# Reading a nanobody interface with a MerR family regulator

The starting design is a nanobody (VHH) modelled against a MerR family transcriptional regulator from Rhizobiaceae.

Target sequence: MDDAARLNADRTSEPKALHSARKMPQIGLPDRLPPEPLTIADMAELFGVTHRTLHFYEEKGLISSERAGAMRVYGHDDVTRMAVVSACREGGMPVAVIQDMLGAMDEAATPEQADAIFRDTLVSCKRELTAGISTIRRQMQQIENLLNQVVPDHPAADETHPALTEREIQCLKMMADGLSIERIAAAFAITPLEADALEKDVIARLGAANRSQSIAKALIAGLISD

Starting nanobody: QVQLVESGGGLVQAGGSLTLSCVASGRISSSDVMGWFRQAPGKEREFVAAIIEKYGITNYADSVKGRFTISRDDAKNTVYLQMNSLKPEETAVYYCAAQHLLFLVGLAKGYGYWGQGTQVTVSS

Predicted structure:
């Protein structure tokens, strides 16, 4: 009895690498990861990125690798960390912000503190993106006001209200939340090429030049809400 | 950390109906994907249905369209699968799965959180 308890205690006090892995959120990983060690090609395929992107992230300290001879190799803890990095980059988070976040998370005393740092960083980034949309909306309203002065019978900012399909409205809502083409494609179970075409169609139907302008026009038109 | 617990499986006659439930605990939001998969003996796990409540998106495997309905109660963190007009070939273990939308790779794979499964047996 006492020997089994001591052996169990010894096992539960084992390595700091296990504790480090617990500080990273377990986000977006399949049930089974490829067996260790992973090559750079395995990492690139797993995350849908180029080798150059992985080199850049390593250069910036976002991920790390070990060496097997001349080859870079990665463990499952590295995959977990890269999943966080990849998701943050897809959300538009600057590399410098990710560096600061990961540094603070690495120094956190508990997994709960690391989770709080991650959550707070995401909330802050969302707030900045929301403010950017508000700015574009105001700019577009000013231009509409100018158009009314120059062409007083300017038709149809309100009449540029083509009946968007339910799918187009769903796409627009995801665009407004800042989701990437890859996430929109996944949500609709379509290819990224098809999702890109759908987004371009939505942008064009709103008479916008880009995603941000289309969101602002949609908010003004009442097609989506804040 | 998300944990998923399925319930509602059992034995039902062909043509009958059954409702599966899956309660999620932990940090999951209405924008996250929740879905159902199934695995018959000797076969690979296959996609059945998925929902992203925030965007009103549902998706179904072709084999179940029109007969199965997925829904979600965000207040209870519970996803439901209403299965009508059940066929004997739909005998399987049904699994609840979840994934944060930012990490979703596809509706048929890449889910990070899985339940233990509930058995559905459809007798002829």
């Amino acid at each position: 009895m006492d020997d089994a308890a001591r052996l169990n205690a010894d096992r539960t006090s084992e390595p700091k690498a296990l504790h480090s892995a617990r500080k990273m959120p377990q986000i977006g990983l399949p049930d089974r990861l490829p067996p260790e060690p992973l090559t750079i090609a395995d990492m690139a395929e797993l995350f849908g990125v180029t080798h150059r992107t992985l080199h850049f992230y390593e250069e910036k300290g976002l991920i790390s690798s070990e060496r097997a001879g001349a080859m870079r190799v990665y463990g499952h803890d590295d995959v977990t960390r890269m999943a966080v990095v990849s998701a943050c980059r897809e959300g538009g988070m600057p590399v410098a912000v990710i560096q600061d976040m990961l540094g603070a998370m690495d120094e956190a005393a508990t997994p709960e503190q690391a989770d709080a740092i991650f959550r707070d960083t995401l909330v802050s980034c969302k707030r900045e993106l929301t403010a950017g949309i508000s700015t574009i909306r105001r700019q577009m309203q000013q231009i509409e006001n100018l158009l009314n002065q120059v062409v007083p019978d300017h038709p149809a900012a309100d009449e540029t209200h083509p009946a968007l399909t339910e799918r187009e409205i769903q796409c627009l809502k995801m665009m407004a939340d800042g989701l990437s083409i890859e996430r929109i494609a996944a949500a609709f179970a379509i290819t990224p090429l098809e999702a890109d075409a759908l987004e371009k169609d939505v942008i064009a139907r709103l008479g916008a030049a880009n995603r941000s302008q289309s969101i602002a026009k949609a908010l003004i038109a009442g097609l989506i809400s804040d | 950390q998300v944990q998923l617990v399925e319930s509602g499986g059992g034995l039902v006659q062909a043509g009958g109906s059954l409702t599966l439930s899956c309660v999620a605990s932990g940090r999951i939001s209405s924008s996250d994907v929740m879905g159902w998969f199934r695995q018959a003996p000797g076969k690979e796990r296959e996609f059945v249905a998925a929902i992203i409540e925030k965007y009103g998106i549902t998706n179904y495997a072709d084999s179940v369209k029109g007969r199965f309905t997925i829904s979600r109660d965000d207040a209870k963190n519970t996803v439901y699968l209403q299965m009508n007009s059940l066929k004997p070939e739909e005998t399987a273990v049904y699994y609840c799965a979840a994934q944060h939308l930012l990490f979703l790779v596809g509706l048929a794979k890449g889910y990070g959180y899985w339940g233990q499964g509930t058995q559905v047996t459809v007798s002829s």

Numbering runs sequentially along each chain, without an antibody scheme. All structures and outcomes here are computer predictions, with binding judged from a model's score for the interface rather than measured.

The nanobody's CDR2 lies against a mostly helical target patch spanning Gln170 to Phe188, where binder Lys54 forms a salt bridge with target Asp177. CDR3 touches target Leu179, Arg183 and Ala186 and reaches across to Ile27, Gly28, Ala83 and Ala87. Framework Trp114 meets target Asp31. Every substitution below is in the binder, and the starting design is the first running best.

## Trial 1

CDR3 Val105 only grazes target Ala186. What follows from Val105 to Leu?

The modelled interface deteriorates sharply, and no reliable pose emerges. So light a contact does not explain this, though the longer leucine may crowd its surroundings.

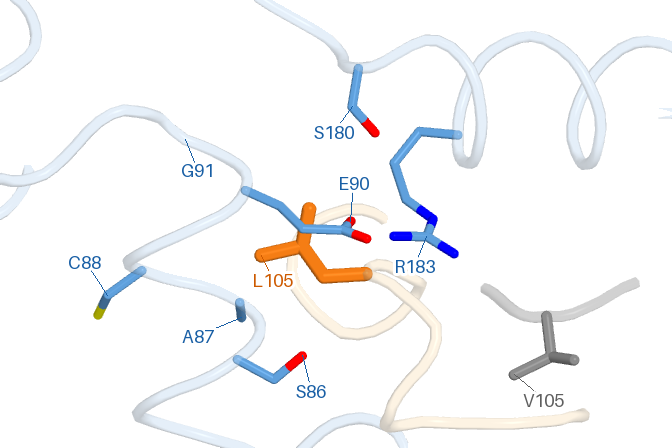
Val105 to Leu near target Ala87, Glu90 and Arg183, with the old side chain gray, the new one orange and target residues blue. Each close-up shows one of several predicted models, with close polar atoms joined by dashes; only those that persist from model to model count as bonds in the text.

## Trial 2

CDR2 Tyr55 packs against target Lys173, Met174 and Asp177, hydrogen-bonds to Asp177, and bonds through its backbone to Gln170. The backbone of CDR3 Leu102 bonds to target Arg183. How do Tyr55 to Arg and Leu102 to Arg fare together?

The pair is computed to be strongly unfavorable, leaving the placement uncertain. Both add positive charge near basic target residues, but this trial cannot separate their effects.

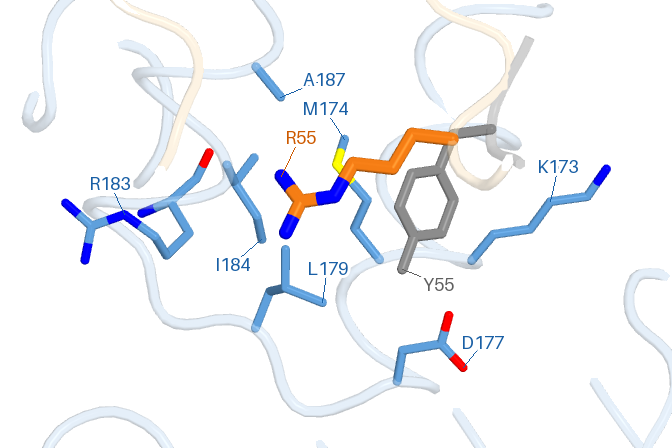
Tyr55 to Arg, with target Lys173, Met174, Asp177 and Arg183.

## Trial 3

What does Tyr55 to Arg do alone, replacing the ring that lies on target Lys173, Met174 and Asp177?

It is predicted to impair binding severely, and the model finds no convincing pose. Arginine could in principle pair with Asp177, but the site probably needs tyrosine's combination of a flat packing surface and a hydroxyl.

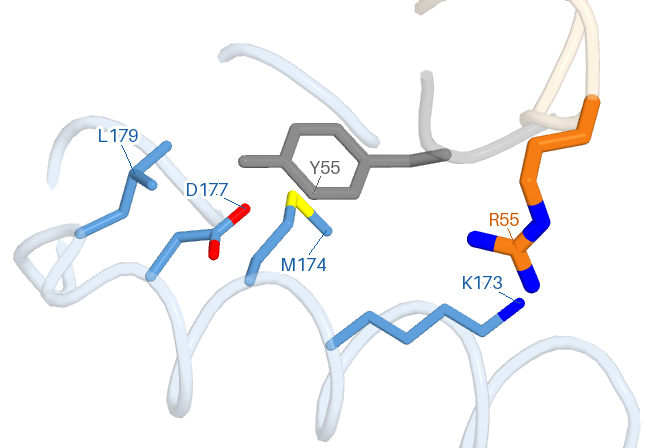
Tyr55 to Arg beside target Lys173, Met174, Asp177 and Leu179.

## Trial 4

CDR2 Ile52 rests on target Ala187. What is the effect of Ile52 to Phe?

By the score, the variant is far inferior, with no dependable pose. An alanine lets the binder come close to the helix, which may leave too little room for a rigid ring.

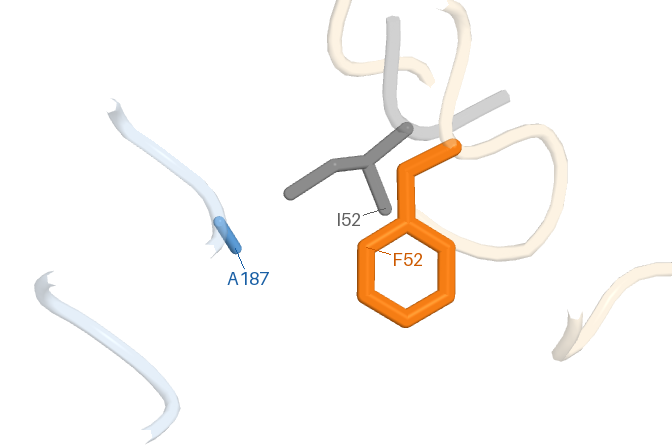
Ile52 to Phe next to target Ala187.

## Trial 5

In CDR2, the Gly56 backbone hydrogen-bonds to target Gln170, while Ile57 packs against target Gln170, Met174, Ala187 and Phe188. What comes of Gly56 to Ile with Ile57 to Phe?

The modelled interface deteriorates greatly and the docking becomes uncertain. Isoleucine may disallow a backbone shape open to glycine, or phenylalanine may overfill the hydrophobic patch.

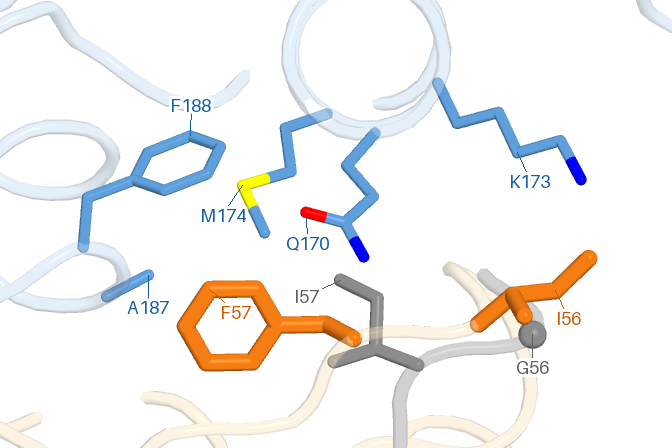
Gly56 to Ile and Ile57 to Phe, with target Gln170, Met174, Ala187 and Phe188.

## Trial 6

Ile57 covers that same patch, and CDR3 Leu104 packs on target Ala186 while its backbone bonds to Arg183. How does the design respond to Ile57 to Asp plus Leu104 to Phe?

This combination is computed to be highly unfavorable and yields no trustworthy pose. Burying a charge against target Met174 and Phe188 is a plausible cost, although the added ring could also contribute.

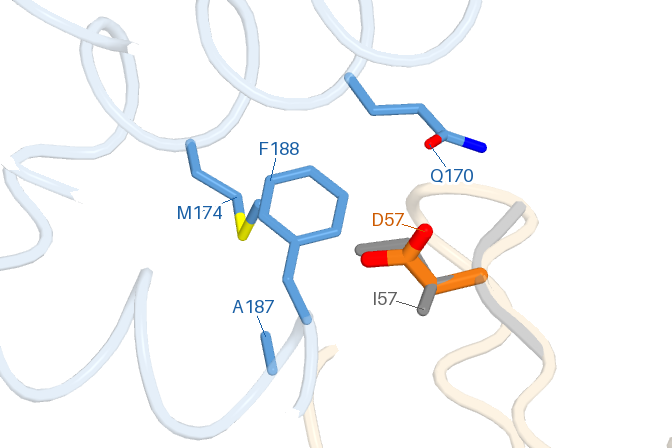
Ile57 to Asp among target Gln170, Met174, Ala187 and Phe188.

## Trial 7

In CDR3, Leu101 touches target Leu179, the Leu102 backbone bonds to target Arg183, and Phe103 lies on target Ile27, Gly28, Ala83 and Ala87. What results from Leu101 to Val, Leu102 to Ile and Phe103 to Leu?

Predicted binding is essentially unchanged, and the running best stays. The pose moves: Val101 meets target Arg183, Ile102 meets Ala186 and Ala187, and Leu103 brushes Arg183 and Ala186. Binder Tyr55 and Leu104 lose their backbone bonds, and Leu104 its packing. The new contacts appear to offset these losses.

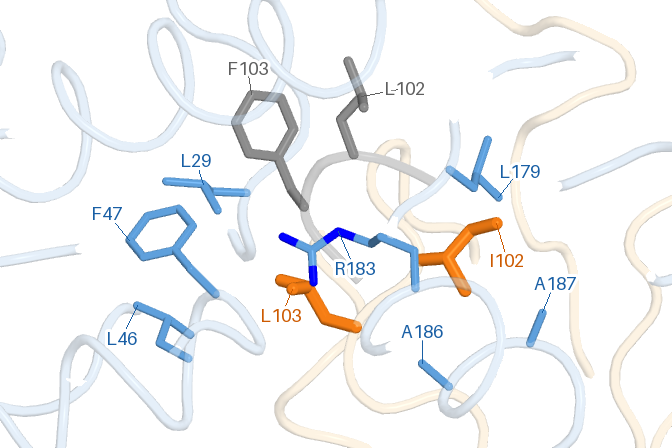
Leu102 to Ile and Phe103 to Leu, with target Leu179, Arg183, Ala186 and Ala187.

## Trial 8

Leu102 engages target Arg183 through its backbone. What happens with Leu102 to Arg by itself?

The variant is about level by the score and is not kept. Arg102 retains the bond and adds packing on target Ala87. A backbone contact can survive a new side chain, which likely explains the tolerance and points to Tyr55 to Arg as the problem in trial 2.

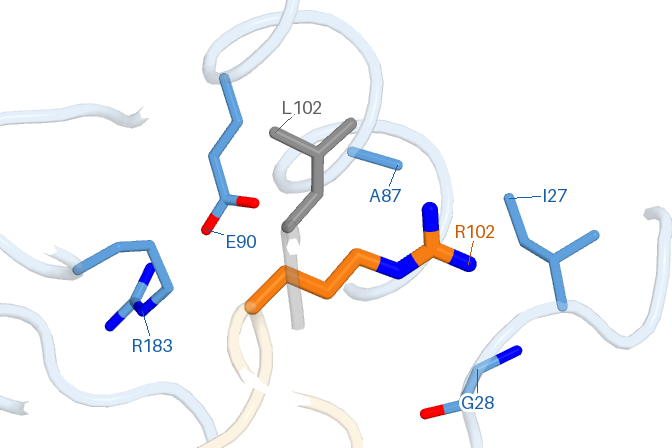
Leu102 to Arg near target Ala87, Glu90 and Arg183.

## Trial 9

Tyr55 lies on target Lys173, Met174 and Asp177, and Leu101 on target Leu179. Where does Tyr55 to Arg with Leu101 to Val lead?

Predicted binding is badly impaired, without a credible pose. The tyrosine substitution had this effect alone, and the valine does not rescue it.

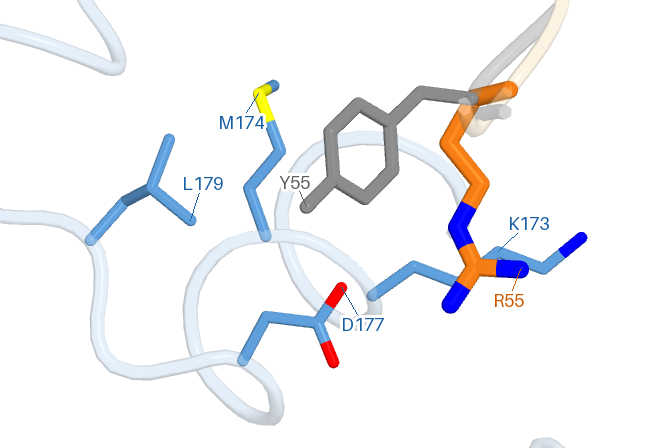
Tyr55 to Arg, with target Lys173, Met174, Asp177 and Leu179.

## Trial 10

Leu104 contacts target Arg183 and Ala186, while in the same loop Gly106 skims target Ala186 and Tyr111 skims Pro30 and Asp31. What do Leu104 to Lys, Gly106 to Leu and Tyr111 to Trp produce?

The set is computed to be unfavorable. In a shifted pose, Lys104 just reaches target Glu182 and Arg183, Leu106 brushes Ile27, and Trp111 finds no stable partner. Binder Tyr55 also loses its bond to target Gln170. Firm contacts seem to be traded for glancing ones.

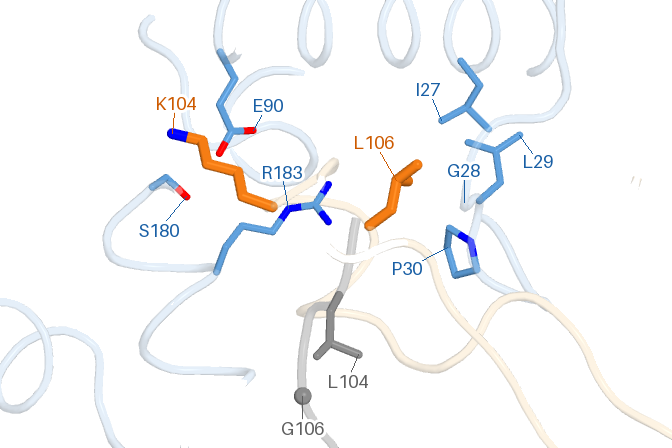
Leu104 to Lys and Gly106 to Leu, with target Ile27, Pro30 and Arg183.

## Trial 11

Gly56 makes its backbone bond to target Gln170, and CDR2 Asn59 lightly touches target Ala189. How do Gly56 to Gln and Asn59 to Ile turn out?

The result is far inferior by the score, with no settled placement. As in trial 5, losing glycine may strain the loop, but neither trial isolates that substitution.

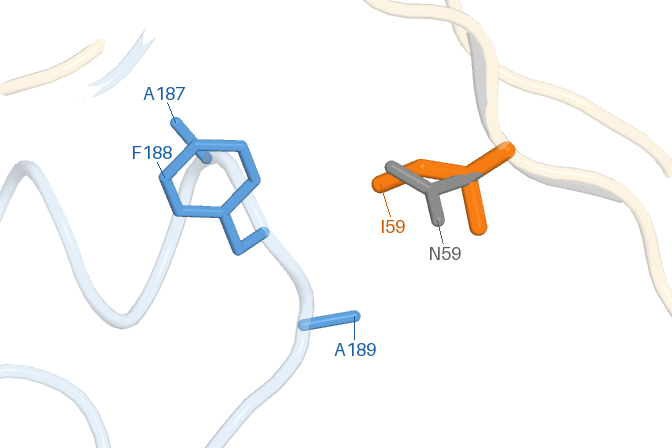
Asn59 to Ile beside target Ala187, Phe188 and Ala189.

## Trial 12

CDR3 His100 has no lasting target contact, and Gly106 skims target Ala186. What follows from His100 to Asn with Gly106 to Thr?

The modelled interface improves, and this becomes the running best. Asn100 still lacks a steady partner, Thr106 brushes target Ala189, and binder Leu101 leaves target Leu179. These contacts do not explain the gain, which may come from the loop's shape.

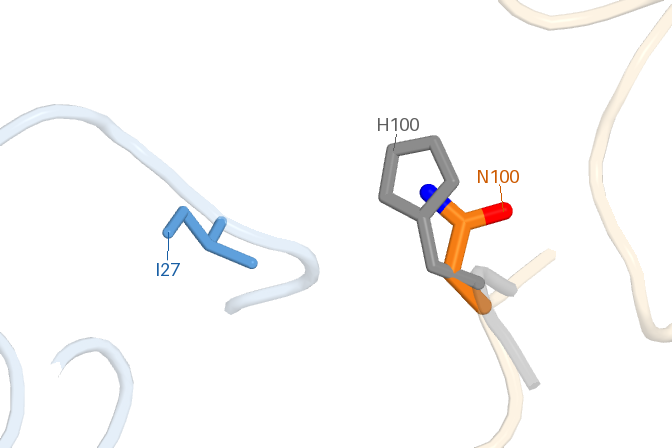
His100 to Asn near target Ile27.

## Trial 13

In the running best, Leu104 now only grazes target Ala186. What does Leu104 to Pro do?

It is predicted to improve binding and is carried forward. The pose shifts, and Pro104 packs against Ala186. Proline's compact ring restricts the backbone and may hold the loop snugly against the helix.

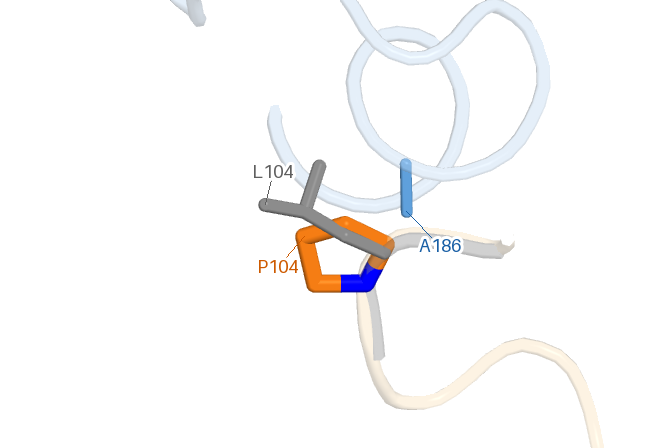
Leu104 to Pro at target Ala186.

## Trial 14

Leu102 now brushes target Arg183, Phe103 rests on target Leu29, and CDR3 Ala108 has no steady contact. What comes of Leu102 to Asn, Phe103 to His and Ala108 to Glu?

The trio is computed to be favorable and joins the running best. The pose moves again, with Asn102 grazing target Arg183, His103 grazing Ala186, and Glu108 making no lasting contact. Polar side chains may suit these lightly engaged positions, but the contacts give no clear reason, and no single substitution can be credited.

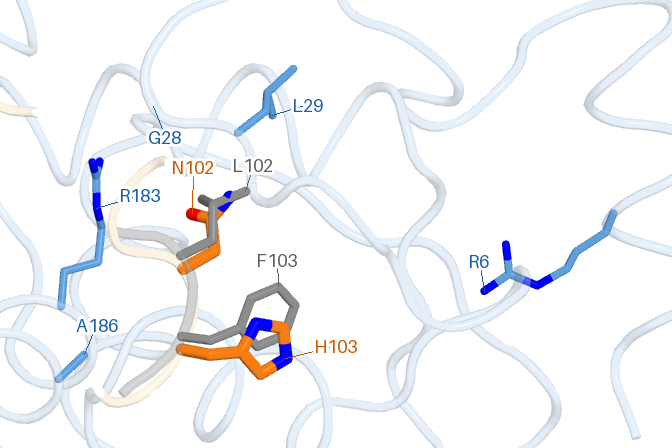
Leu102 to Asn and Phe103 to His, with target Leu29, Arg183 and Ala186.

## Trial 15

Asn100 now hydrogen-bonds through its backbone to target Arg183. What is the effect of Asn100 to Arg?

The modelled interface is about as good as before, so the running best stands. Arg100 keeps the bond in a shifted pose, and binder Val105 gains packing on target Ala187. The side chain probably matters little to a contact made by the backbone.

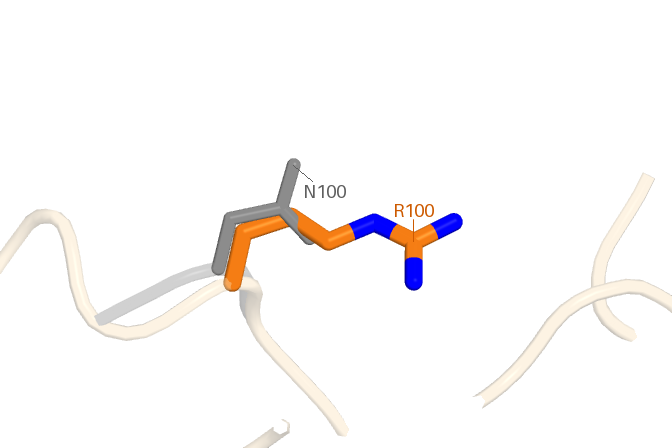
Asn100 to Arg, with no target residue close enough to draw.

## What the target wants

The best design overall comes from trial 14 and carries His100 to Asn, Leu102 to Asn, Phe103 to His, Leu104 to Pro, Gly106 to Thr and Ala108 to Glu. It is far superior to the start by the score, with a confidently predicted interface.

Final nanobody: QVQLVESGGGLVQAGGSLTLSCVASGRISSSDVMGWFRQAPGKEREFVAAIIEKYGITNYADSVKGRFTISRDDAKNTVYLQMNSLKPEETAVYYCAAQNLNHPVTLEKGYGYWGQGTQVTVSS

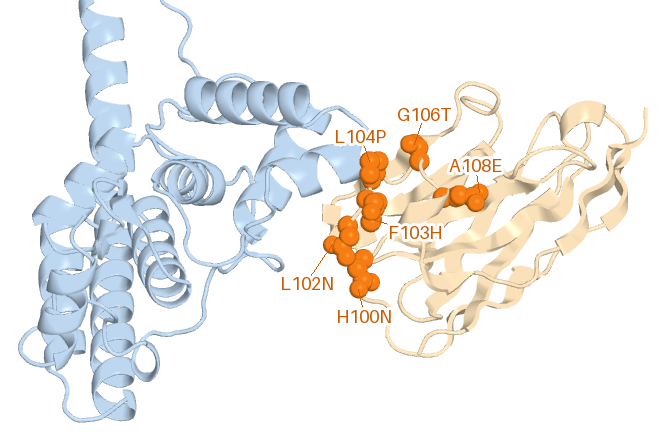
The final complex, with the target pale blue, the binder pale orange and side chains that differ from the start as orange spheres.

The predictions favor an intact CDR2. Binder Lys54 supplies a positive charge for target Asp177, while Tyr55 hydrogen-bonds to the same residue and lays its ring on Lys173, Met174 and Leu179. Aliphatic Ile52 covers target Ala187, and Ile57 covers the patch around Met174 and Phe188. The Gly56 backbone bonds to target Gln170, and Asn59 bonds to the backbone of target Ala187.

In CDR3, the predictions favor a close fit along the helix. The backbones of binder Asn100 and Leu101 bond to target Arg183, Leu101 packs on Ala186 and Ala187, and Val105 pairs backbone to backbone with Ala186. Proline suits binder position 104, and positions 100, 102 and 103 accept polar side chains.

The predictions argue against Ile52 to Phe, Tyr55 to Arg and Val105 to Leu, each damaging alone. Replacing Gly56, or putting a charge or ring at binder position 57, also looks risky, though that evidence comes only from combined substitutions.